Mutating a nanobody against a bacterial acylphosphatase

Target, a bacterial acylphosphatase: MEMYQSHLIVSGRVQGVFYRASCQDVAVKYGLNGWVKNLSTGDVEVLVQGEKEQIEKLIEWCKKGPPNAKVSDVKIEWQEMSEEINGFSVR

Starting nanobody (numbered sequentially, not by an antibody scheme): EVQLVESGGGLVQPGGSLRLSCVGSGRTFSDLAHGWYRQAPGQEPEFLARIYNPTYTIYADSVKGRFTISRDLAKSTVYLQMDYLKPEDTAVYYCNALDDDVITLAWGQGTQVTVSS

Here is the predicted structure of the unmutated complex.
């Protein structure tokens, strides 16, 4: 089982709409590790580790977000694995 | 200040059903997200389901298709309908509430569910 890592920057109306909380719930559902946080720019940043197919499912979810979000862009960067993270947290 | 009180737990046979209730008080109930968790002795809490703004729901894979979260805003109550219960579902069930800054504002005291012949 091969582990992958992806770094996402989510833009739009994505703060104050339960984006981080729902992202964590979806990540946990897919068995993914990492974190999600709000940036001072108004964007949401995600670092996610796990099986590639499951990461791709999270990315597809991130393009829509929860109902009150209006996602305008998701910048995706696949990276080499950094130190393995246990669990998926909100920062 | 937010307070939550669970009820509806009990003893049920395998294959049976229960509906848990979580009654909230304090801060405006509709502004919060509400979740259900369970914890068996010696284990970490397990996320089961969360409901956001009135119909958006997320379920853990372990309970999808068997459990249904719902909410009655007029009664400030969130529900967990549990069907096709298995002995592995035996645990203390907790509800919580969190705000849009992902701060957990309250946990209930818990309600015991026991699935046994």
């Amino acid at each position: 089982m091969e582990m992958y890592q992806s770094h996402l920057i989510v833009s739009g109306r994505v703060q104050g709409v339960f984006y981080r909380a729902s992202c964590q719930d979806v990540a946990v559902k897919y068995g993914l590790n990492g974190w999600v946080k709000n940036l001072s720019t108004g964007d949401v940043e995600v670092l996610v580790q796990g099986e590639k197919e499951q990461i791709e499912k999270l990315i597809e979810w991130c393009k829509k977000g929860p109902p009150n979000a209006k996602v305008s862009d998701v910048k995706i960067e696949w990276q080499e694995m950094s130190e393995e993270i246990n669990g998926f947290s909100v920062r | 200040e937010v307070q939550l009180v669970e009820s509806g737990g009990g003893l049920v046979q395998p294959g049976g059903s229960l509906r848990l209730s979580c009654v909230g008080s304090g801060r405006t109930f509709s502004d919060l997200a509400h979740g259900w968790y369970r914890q068996a002795p010696g284990q970490e809490p397990e996320f089961l389901a969360r409901i956001y703004n009135p119909t958006y729901t997320i379920y853990a894979d372990s309970v999808k298709g068997r459990f249904t979260i719902s909410r009655d805003l007029a009664k400030s109550t969130v529900y967990l309908q549990m069907d096709y219960l298995k002995p592995e579902d035996t645990a203390v069930y907790y509800c919580n509430a969190l705000d849009d800054d992902v701060i957990t504002l309250a946990w209930g005291q818990g309600t015991q569910v026991t699935v046994s012949s």

All structures and binding outcomes here were computed predictions, not measurements.

Candidate 1 was N53->D + P54->E + Y59->K, all in CDR2. N53 had grazed target N68, P54 had no steady contact, and Y59 had grazed target K29. With these mutations, the binder was predicted to grip the target far better, and this became the working design. D53 brushed target P67, E54 found no steady partner, and K59 still grazed K29, while the binder's framework F47 gained packing against target V28. These small changes did not explain so large a gain, and no single mutation could be credited.

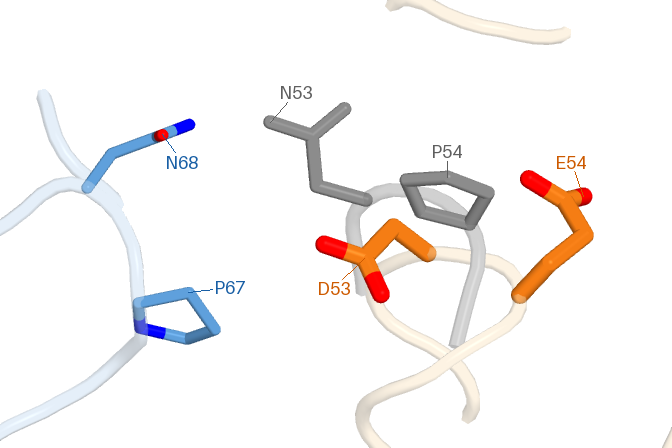
N53->D and P54->E near target P67 and N68, with old side chains gray, new ones orange and target residues blue. Dashes in these pictures mark polar contacts in a single prediction; a bond that most other predictions lack is treated as absent in the text.

Candidate 2 was R50->H + I58->V + D99->S + D101->W. In CDR2, R50 had formed a salt bridge with target D25, and I58 had rested on target S22, D25 and V26. In CDR3, D99 had grazed target F18, and D101 had paired with target R20. The variant's affinity was estimated to be far lower than the working design's. No reliable binding arrangement emerged. Histidine is shorter than arginine and mostly neutral, so losing the D25 pairing was one plausible cause.

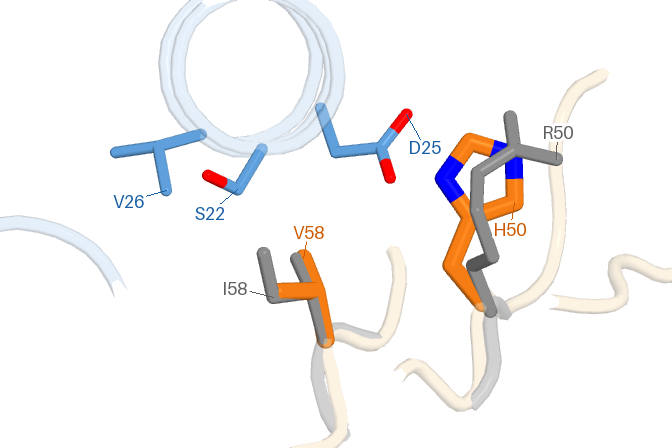
I58->V and R50->H overlaid on the earlier pose, with target S22, D25 and V26.

Candidate 3 was L32->K + D53->I. L32, in CDR1, had lightly touched target F18, and D53 had lightly touched target P67. In a word, the prediction was worse, and by a wide margin. The complex could not be placed with confidence. Such faint contacts explained little, though a new charge near F18's ring or a hydrophobic group at 53 may have been unsuitable.

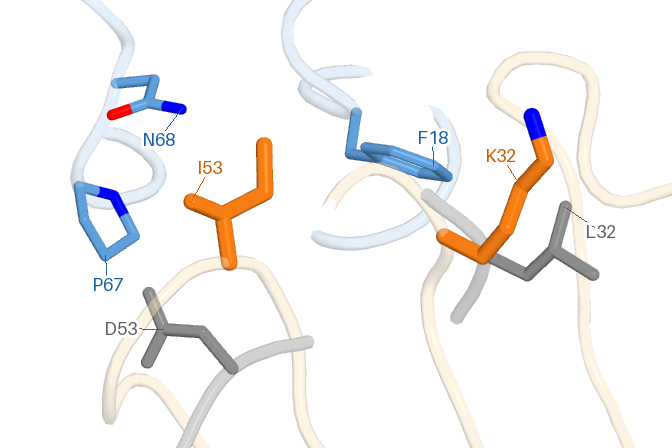
D53->I and L32->K with target F18, P67 and N68.

Candidate 4 was Y56->L + D99->S + D100->G + D101->W. Y56, in CDR2, had hydrogen-bonded to target W61 and lain against target P66 and P67. The three aspartates had respectively grazed target F18, pressed on G16 and F18, and paired with R20. Introduced into the working design, the set produced a large loss in predicted binding. The pose was uncertain. Leucine offers neither a hydroxyl for W61 nor a flat ring for the prolines, but the altered CDR3 could also have been responsible.

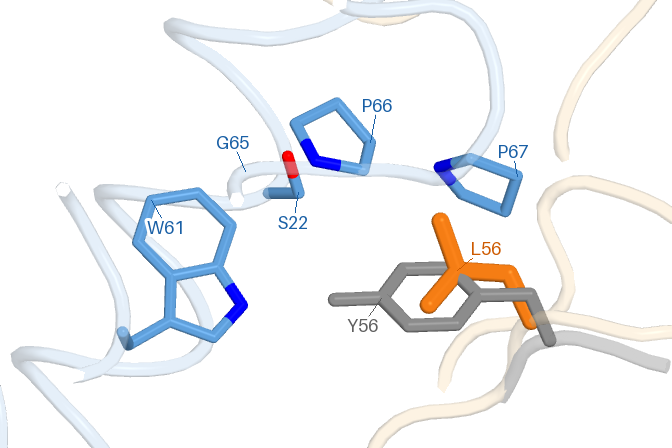
Y56->L overlaid on the earlier pose, with target W61, P66 and P67.

Candidate 5 was L32->T + Y52->S + D101->I. L32 had brushed target F18, and D101 had paired with target R20. Y52, in CDR2, had nestled against target F18, A21 and S22, hydrogen-bonding to D25 and to the backbone of A21 and S22. In the model, these mutations appeared to leave the binder much worse at binding. No dependable pose remained. Serine keeps a hydroxyl but lacks tyrosine's reach and ring, which probably mattered.

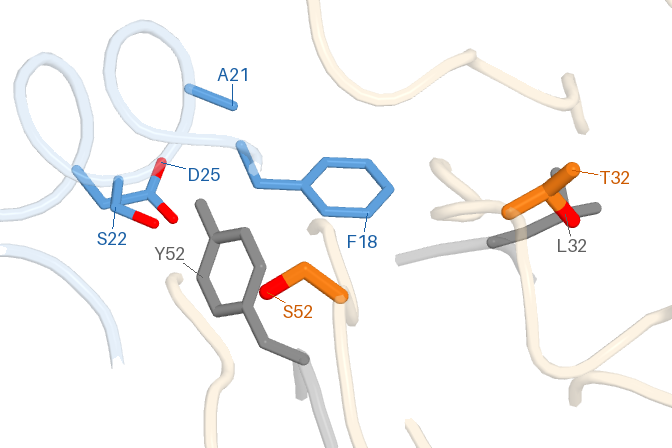
Y52->S and L32->T with target F18, A21, S22 and D25.

Candidate 6 was T55->D + K59->Y + L98->I + I103->G. T55 in CDR2 and I103 in CDR3 had no steady contacts, K59 had grazed target K29, and L98 had grazed target F18 and A21. With these applied, predicted binding went down sharply. The new residues touched what the old ones had. Binder D53 gained a hydrogen bond to target N68, and binder D100 bonded to the backbone of target G16 and F18, but binder V102 lost its packing on target R20, A21 and V90. Glycine may have loosened CDR3 next to V102, at a cost the new bonds did not repay.

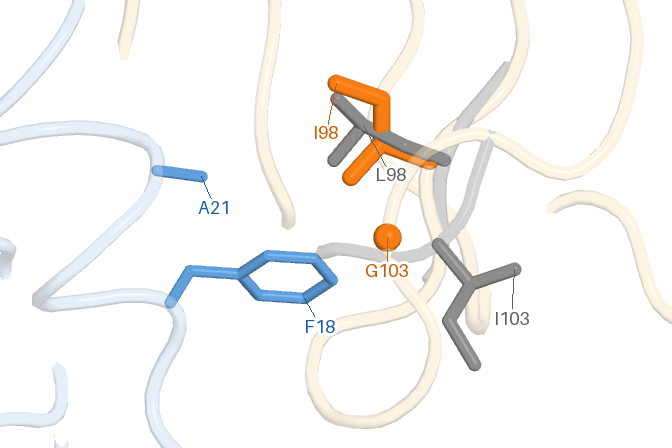
L98->I and I103->G with target F18 and A21.

Candidate 7 was R50->A + Y56->Q + D101->E. R50 had paired with target D25, Y56 had engaged target W61, P66 and P67, and D101 had paired with target R20. With these mutations, the binder was expected to grip the target far worse. The model found no convincing placement. Glutamate kept the charge at 101, so the likelier causes were the missing arginine and aromatic ring.

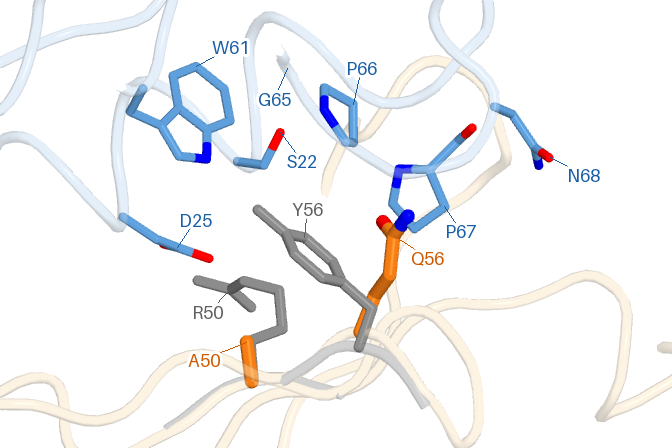
Y56->Q and R50->A overlaid on the earlier pose, with target D25, W61, P66 and P67.

Candidate 8 was T28->N + K59->Y + D99->T. T28, in CDR1, had no steady contact, while K59 and D99 had skimmed target K29 and F18, respectively. The variant's affinity was estimated to be close to the working design's, and it was not kept. Contacts were unchanged, suggesting tolerant positions at the margins. Since tyrosine returned to 59 without evident cost, candidate 1's gain more likely came from 53 or 54.

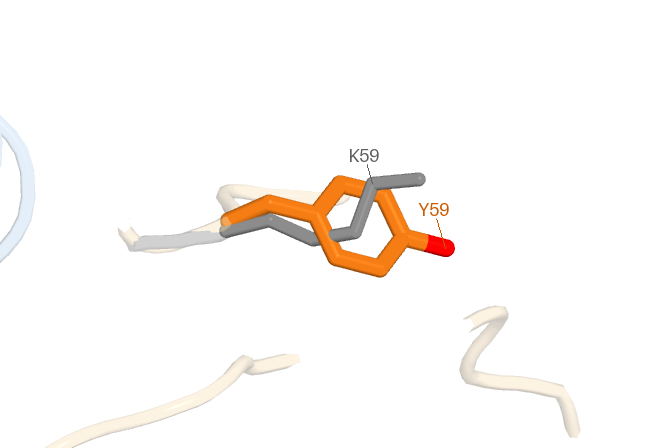
K59->Y, with no target residue close enough to draw.

Candidate 9 was R50->Y + I58->V + D101->F. R50 and D101 had formed salt bridges with target D25 and R20, and I58 had covered target S22, D25 and V26. The one-word summary of the prediction was worse, greatly so. No trustworthy complex was modelled. Neutral rings cannot replace charge pairs, and valine offers the target helix less surface, but these effects could not be separated.

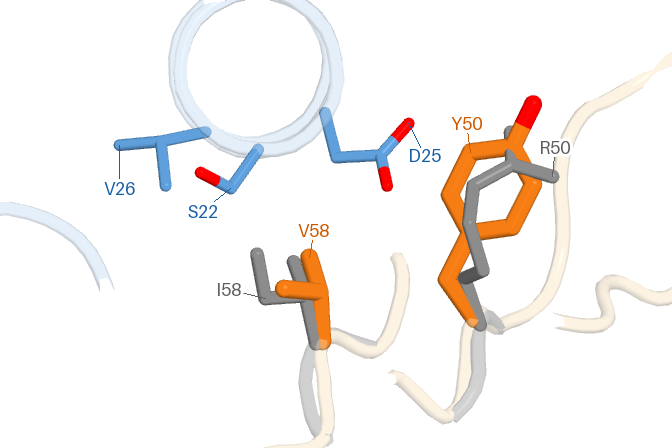
I58->V and R50->Y overlaid on the earlier pose, with target S22, D25 and V26.

Candidate 10 was I58->P + D99->Y. I58 had sat against target S22, D25 and V26, while D99 had only grazed target F18. Introduced into the working design, the pair produced a steep loss in computed binding. The binder's position was unresolved. Proline removes a backbone hydrogen-bond donor and may have distorted the strand facing the target helix, although bulk at 99 could have contributed.

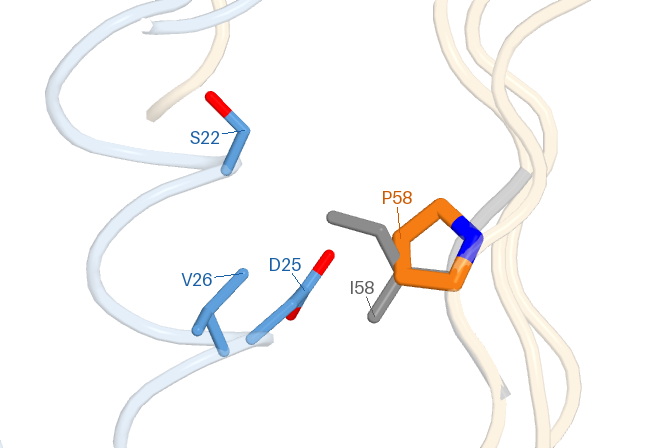
I58->P overlaid on the earlier pose, with target S22, D25 and V26.

Candidate 11 was T55->R + K59->Y. T55 had no lasting contact, and K59 had brushed target K29. In the model, the pair appeared to leave the binder far worse at binding. R55 found no partner, Y59 still brushed K29, and binder Y56 gained packing on target S22. Because K59->Y had been tolerated in candidate 8, suspicion fell on arginine's charge or size, though the contacts showed no cause.

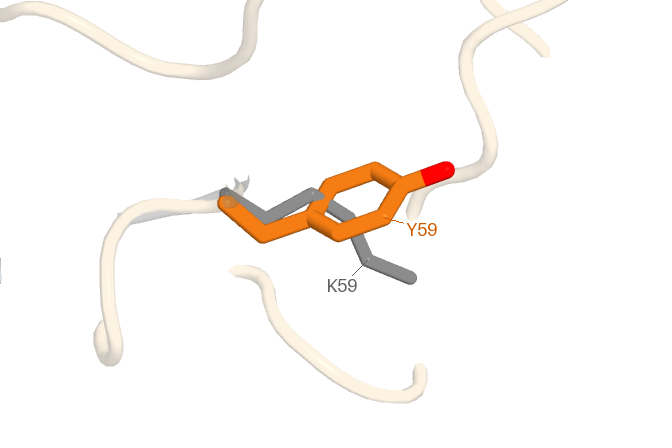
K59->Y, with no target residue within drawing range.

Candidate 12 was Y52->F + L98->A. Y52 had combined packing on target F18, A21 and S22 with hydrogen bonds to A21, S22 and D25, while L98 had skimmed target F18 and A21. With both applied, predicted binding fell a long way. No credible pose was found. Phenylalanine keeps the ring but lacks the hydroxyl, suggesting that those hydrogen bonds mattered, though alanine at 98 may also have left a gap.

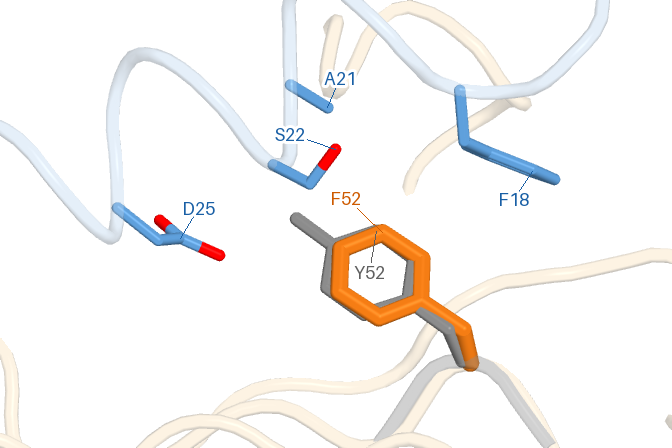
Y52->F overlaid on the earlier pose, with target F18, A21, S22 and D25.

Candidate 13 was H34->Y + L98->I + D100->S + I103->E. H34, in CDR1, and I103 had no steady contacts, L98 had grazed target F18 and A21, and D100 had rested on target G16 and F18. With these mutations, the binder was predicted to grip the target better, and this became the working design. The new residues kept the same contacts, while binder D101 lost its salt bridge to target R20, which therefore seemed dispensable. Small, neutral serine may have suited the glycine and aromatic ring better than aspartate, but its effect was not isolated.

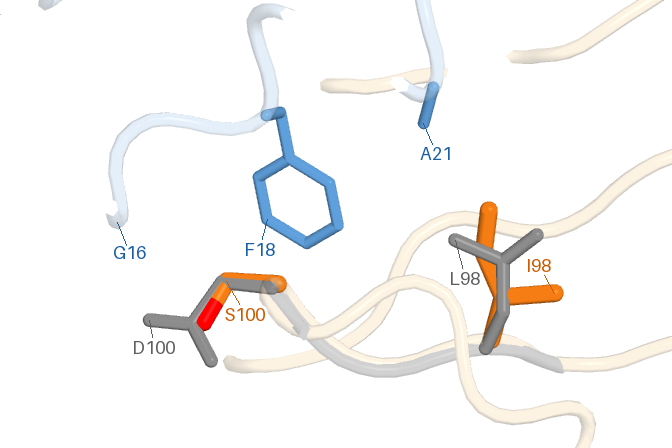
D100->S and L98->I with target G16, F18 and A21.

Candidate 14 was Y52->W + D53->F + I58->V. Y52 had engaged target F18, A21, S22 and D25, D53 had grazed target P67, and I58 had lain on target S22, D25 and V26. The variant's affinity was estimated to be far below the working design's. Its placement was unreliable. Tryptophan is larger and lacks the hydroxyl, so it probably could not reproduce tyrosine's fit, although the other two mutations remained suspects.

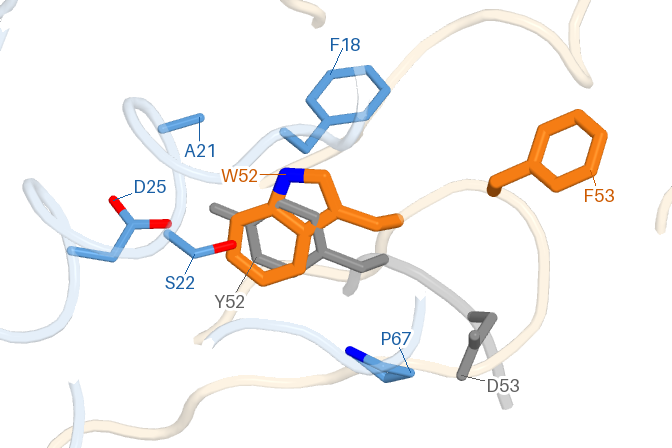
Y52->W and D53->F with target F18, A21, S22, D25 and P67.

Candidate 15 was D53->S + I98->V + D99->T + D101->A. The old residues had made only glancing contacts with the target: D53 with P67, I98 with F18 and A21, D99 with F18, and D101 with R20. Put in a word, the forecast was worse, and substantially so. S53 lost touch with P67 and V98 with A21, while the other contacts persisted. These losses seemed too small to explain the drop, and removing three negative charges may have contributed.

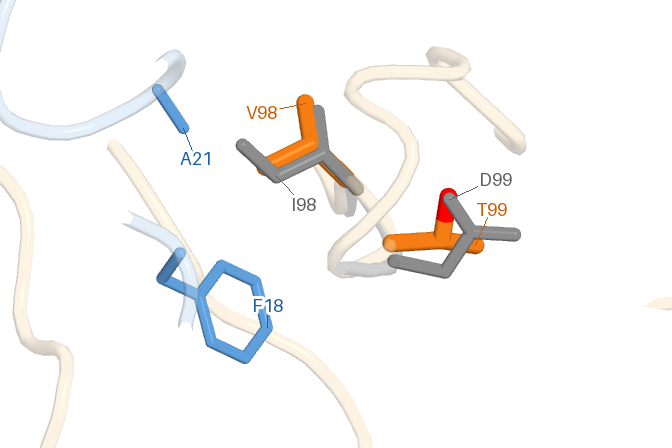
I98->V and D99->T with target F18 and A21.

Candidate 16 was L32->F + I58->L + S100->D. L32 had grazed target F18, I58 had pressed on target S22, D25 and V26, and S100 had lain against target G16 and F18. Introduced into the working design, the trio produced a large loss in predicted binding. No pose could be trusted. Earlier working designs had accommodated D100, so leucine's different branching at 58 or the added bulk at 32 seemed more likely responsible.

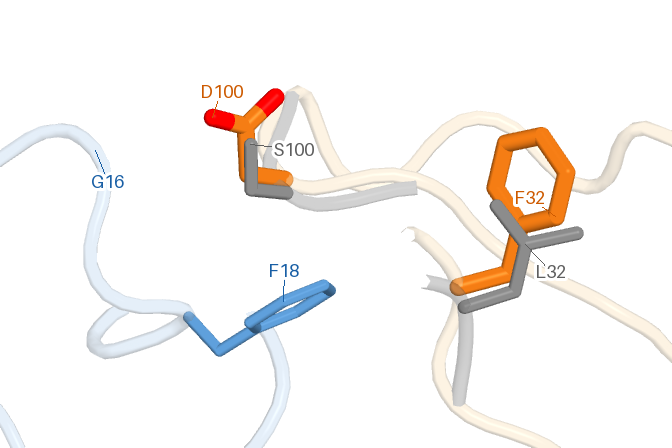
S100->D and L32->F with target G16 and F18.

Candidate 17 was Y34->H + T55->D. Neither Y34 nor T55 had held a steady contact. In the model, the pair appeared to leave the binder better at binding, and it became the working design. Neither new residue engaged the target, but binder D53 gained a hydrogen bond to target N68, and binder E54 settled against target P67. The N68 bond had also accompanied T55->D in candidate 6, suggesting that D55 helped position CDR2.

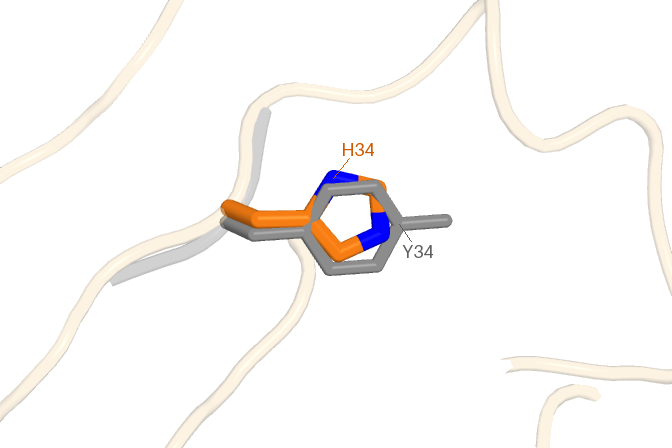
Y34->H, with no target residue near enough to show.

Candidate 18 was D53->E + I98->D. D53 had hydrogen-bonded to target N68, and I98 had grazed target F18 and A21. With both applied, predicted binding went down. E53 kept the N68 bond and added packing on F18, while D98 still grazed F18 but lost A21. A charge beside these nonpolar residues was the more plausible cost, though the longer side chain at 53 could not be cleared.

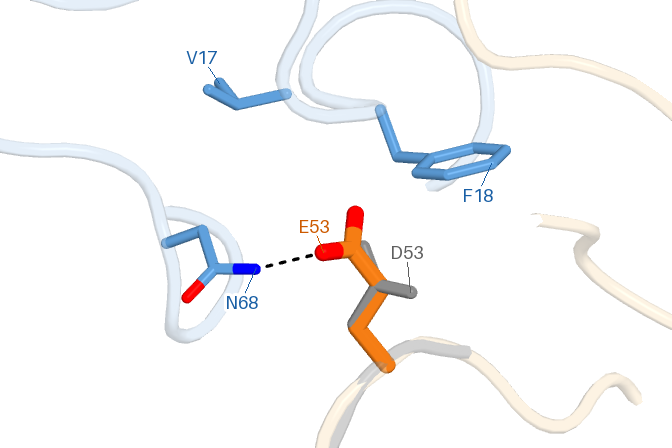
D53->E with target V17, F18 and N68.

The best design was candidate 17, with a confidently modelled interface and far better predicted binding than the start. It carried N53->D + P54->E + T55->D + Y59->K + L98->I + D100->S + I103->E.

Final nanobody: EVQLVESGGGLVQPGGSLRLSCVGSGRTFSDLAHGWYRQAPGQEPEFLARIYDEDYTIKADSVKGRFTISRDLAKSTVYLQMDYLKPEDTAVYYCNAIDSDVETLAWGQGTQVTVSS

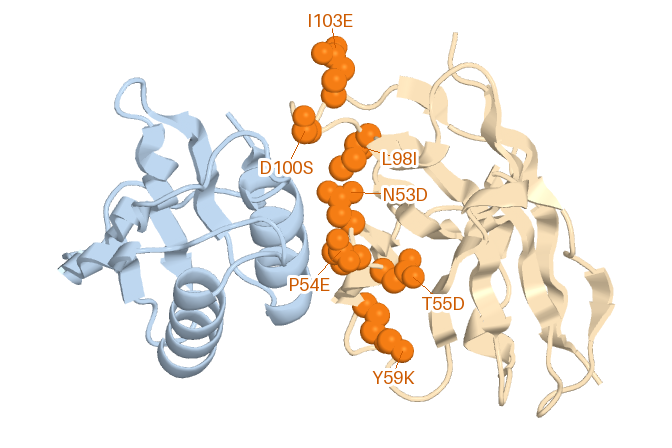
The final complex, with the target pale blue, the binder pale orange and side chains that differ from the start as orange spheres.

For this target, the predictions favored a CDR2 core of four side chains: arginine at 50 to pair with target D25, tyrosine at 52 to pack and hydrogen-bond around target F18, A21, S22 and D25, tyrosine at 56 for target W61, P66 and P67, and isoleucine at 58 against the target helix. Every candidate that altered one of these lost a reliable pose, although each carried other mutations too.

Around that core, the predictions favored acidic residues at binder 53 to 55, near target P67 and N68, along with leucine or isoleucine at 98, serine at 100, and V102 seated on target R20, A21 and V90. Binder A33, F47 and D61 completed the interface at target F18, D25, V28 and K29. Keeping the salt bridge to target R20 appeared optional. The changes to avoid, all inferred from combined mutations, were replacing binder L32 and placing a hydrophobic residue at 53, arginine at 55, a smaller or charged residue at 98, or glycine at 103.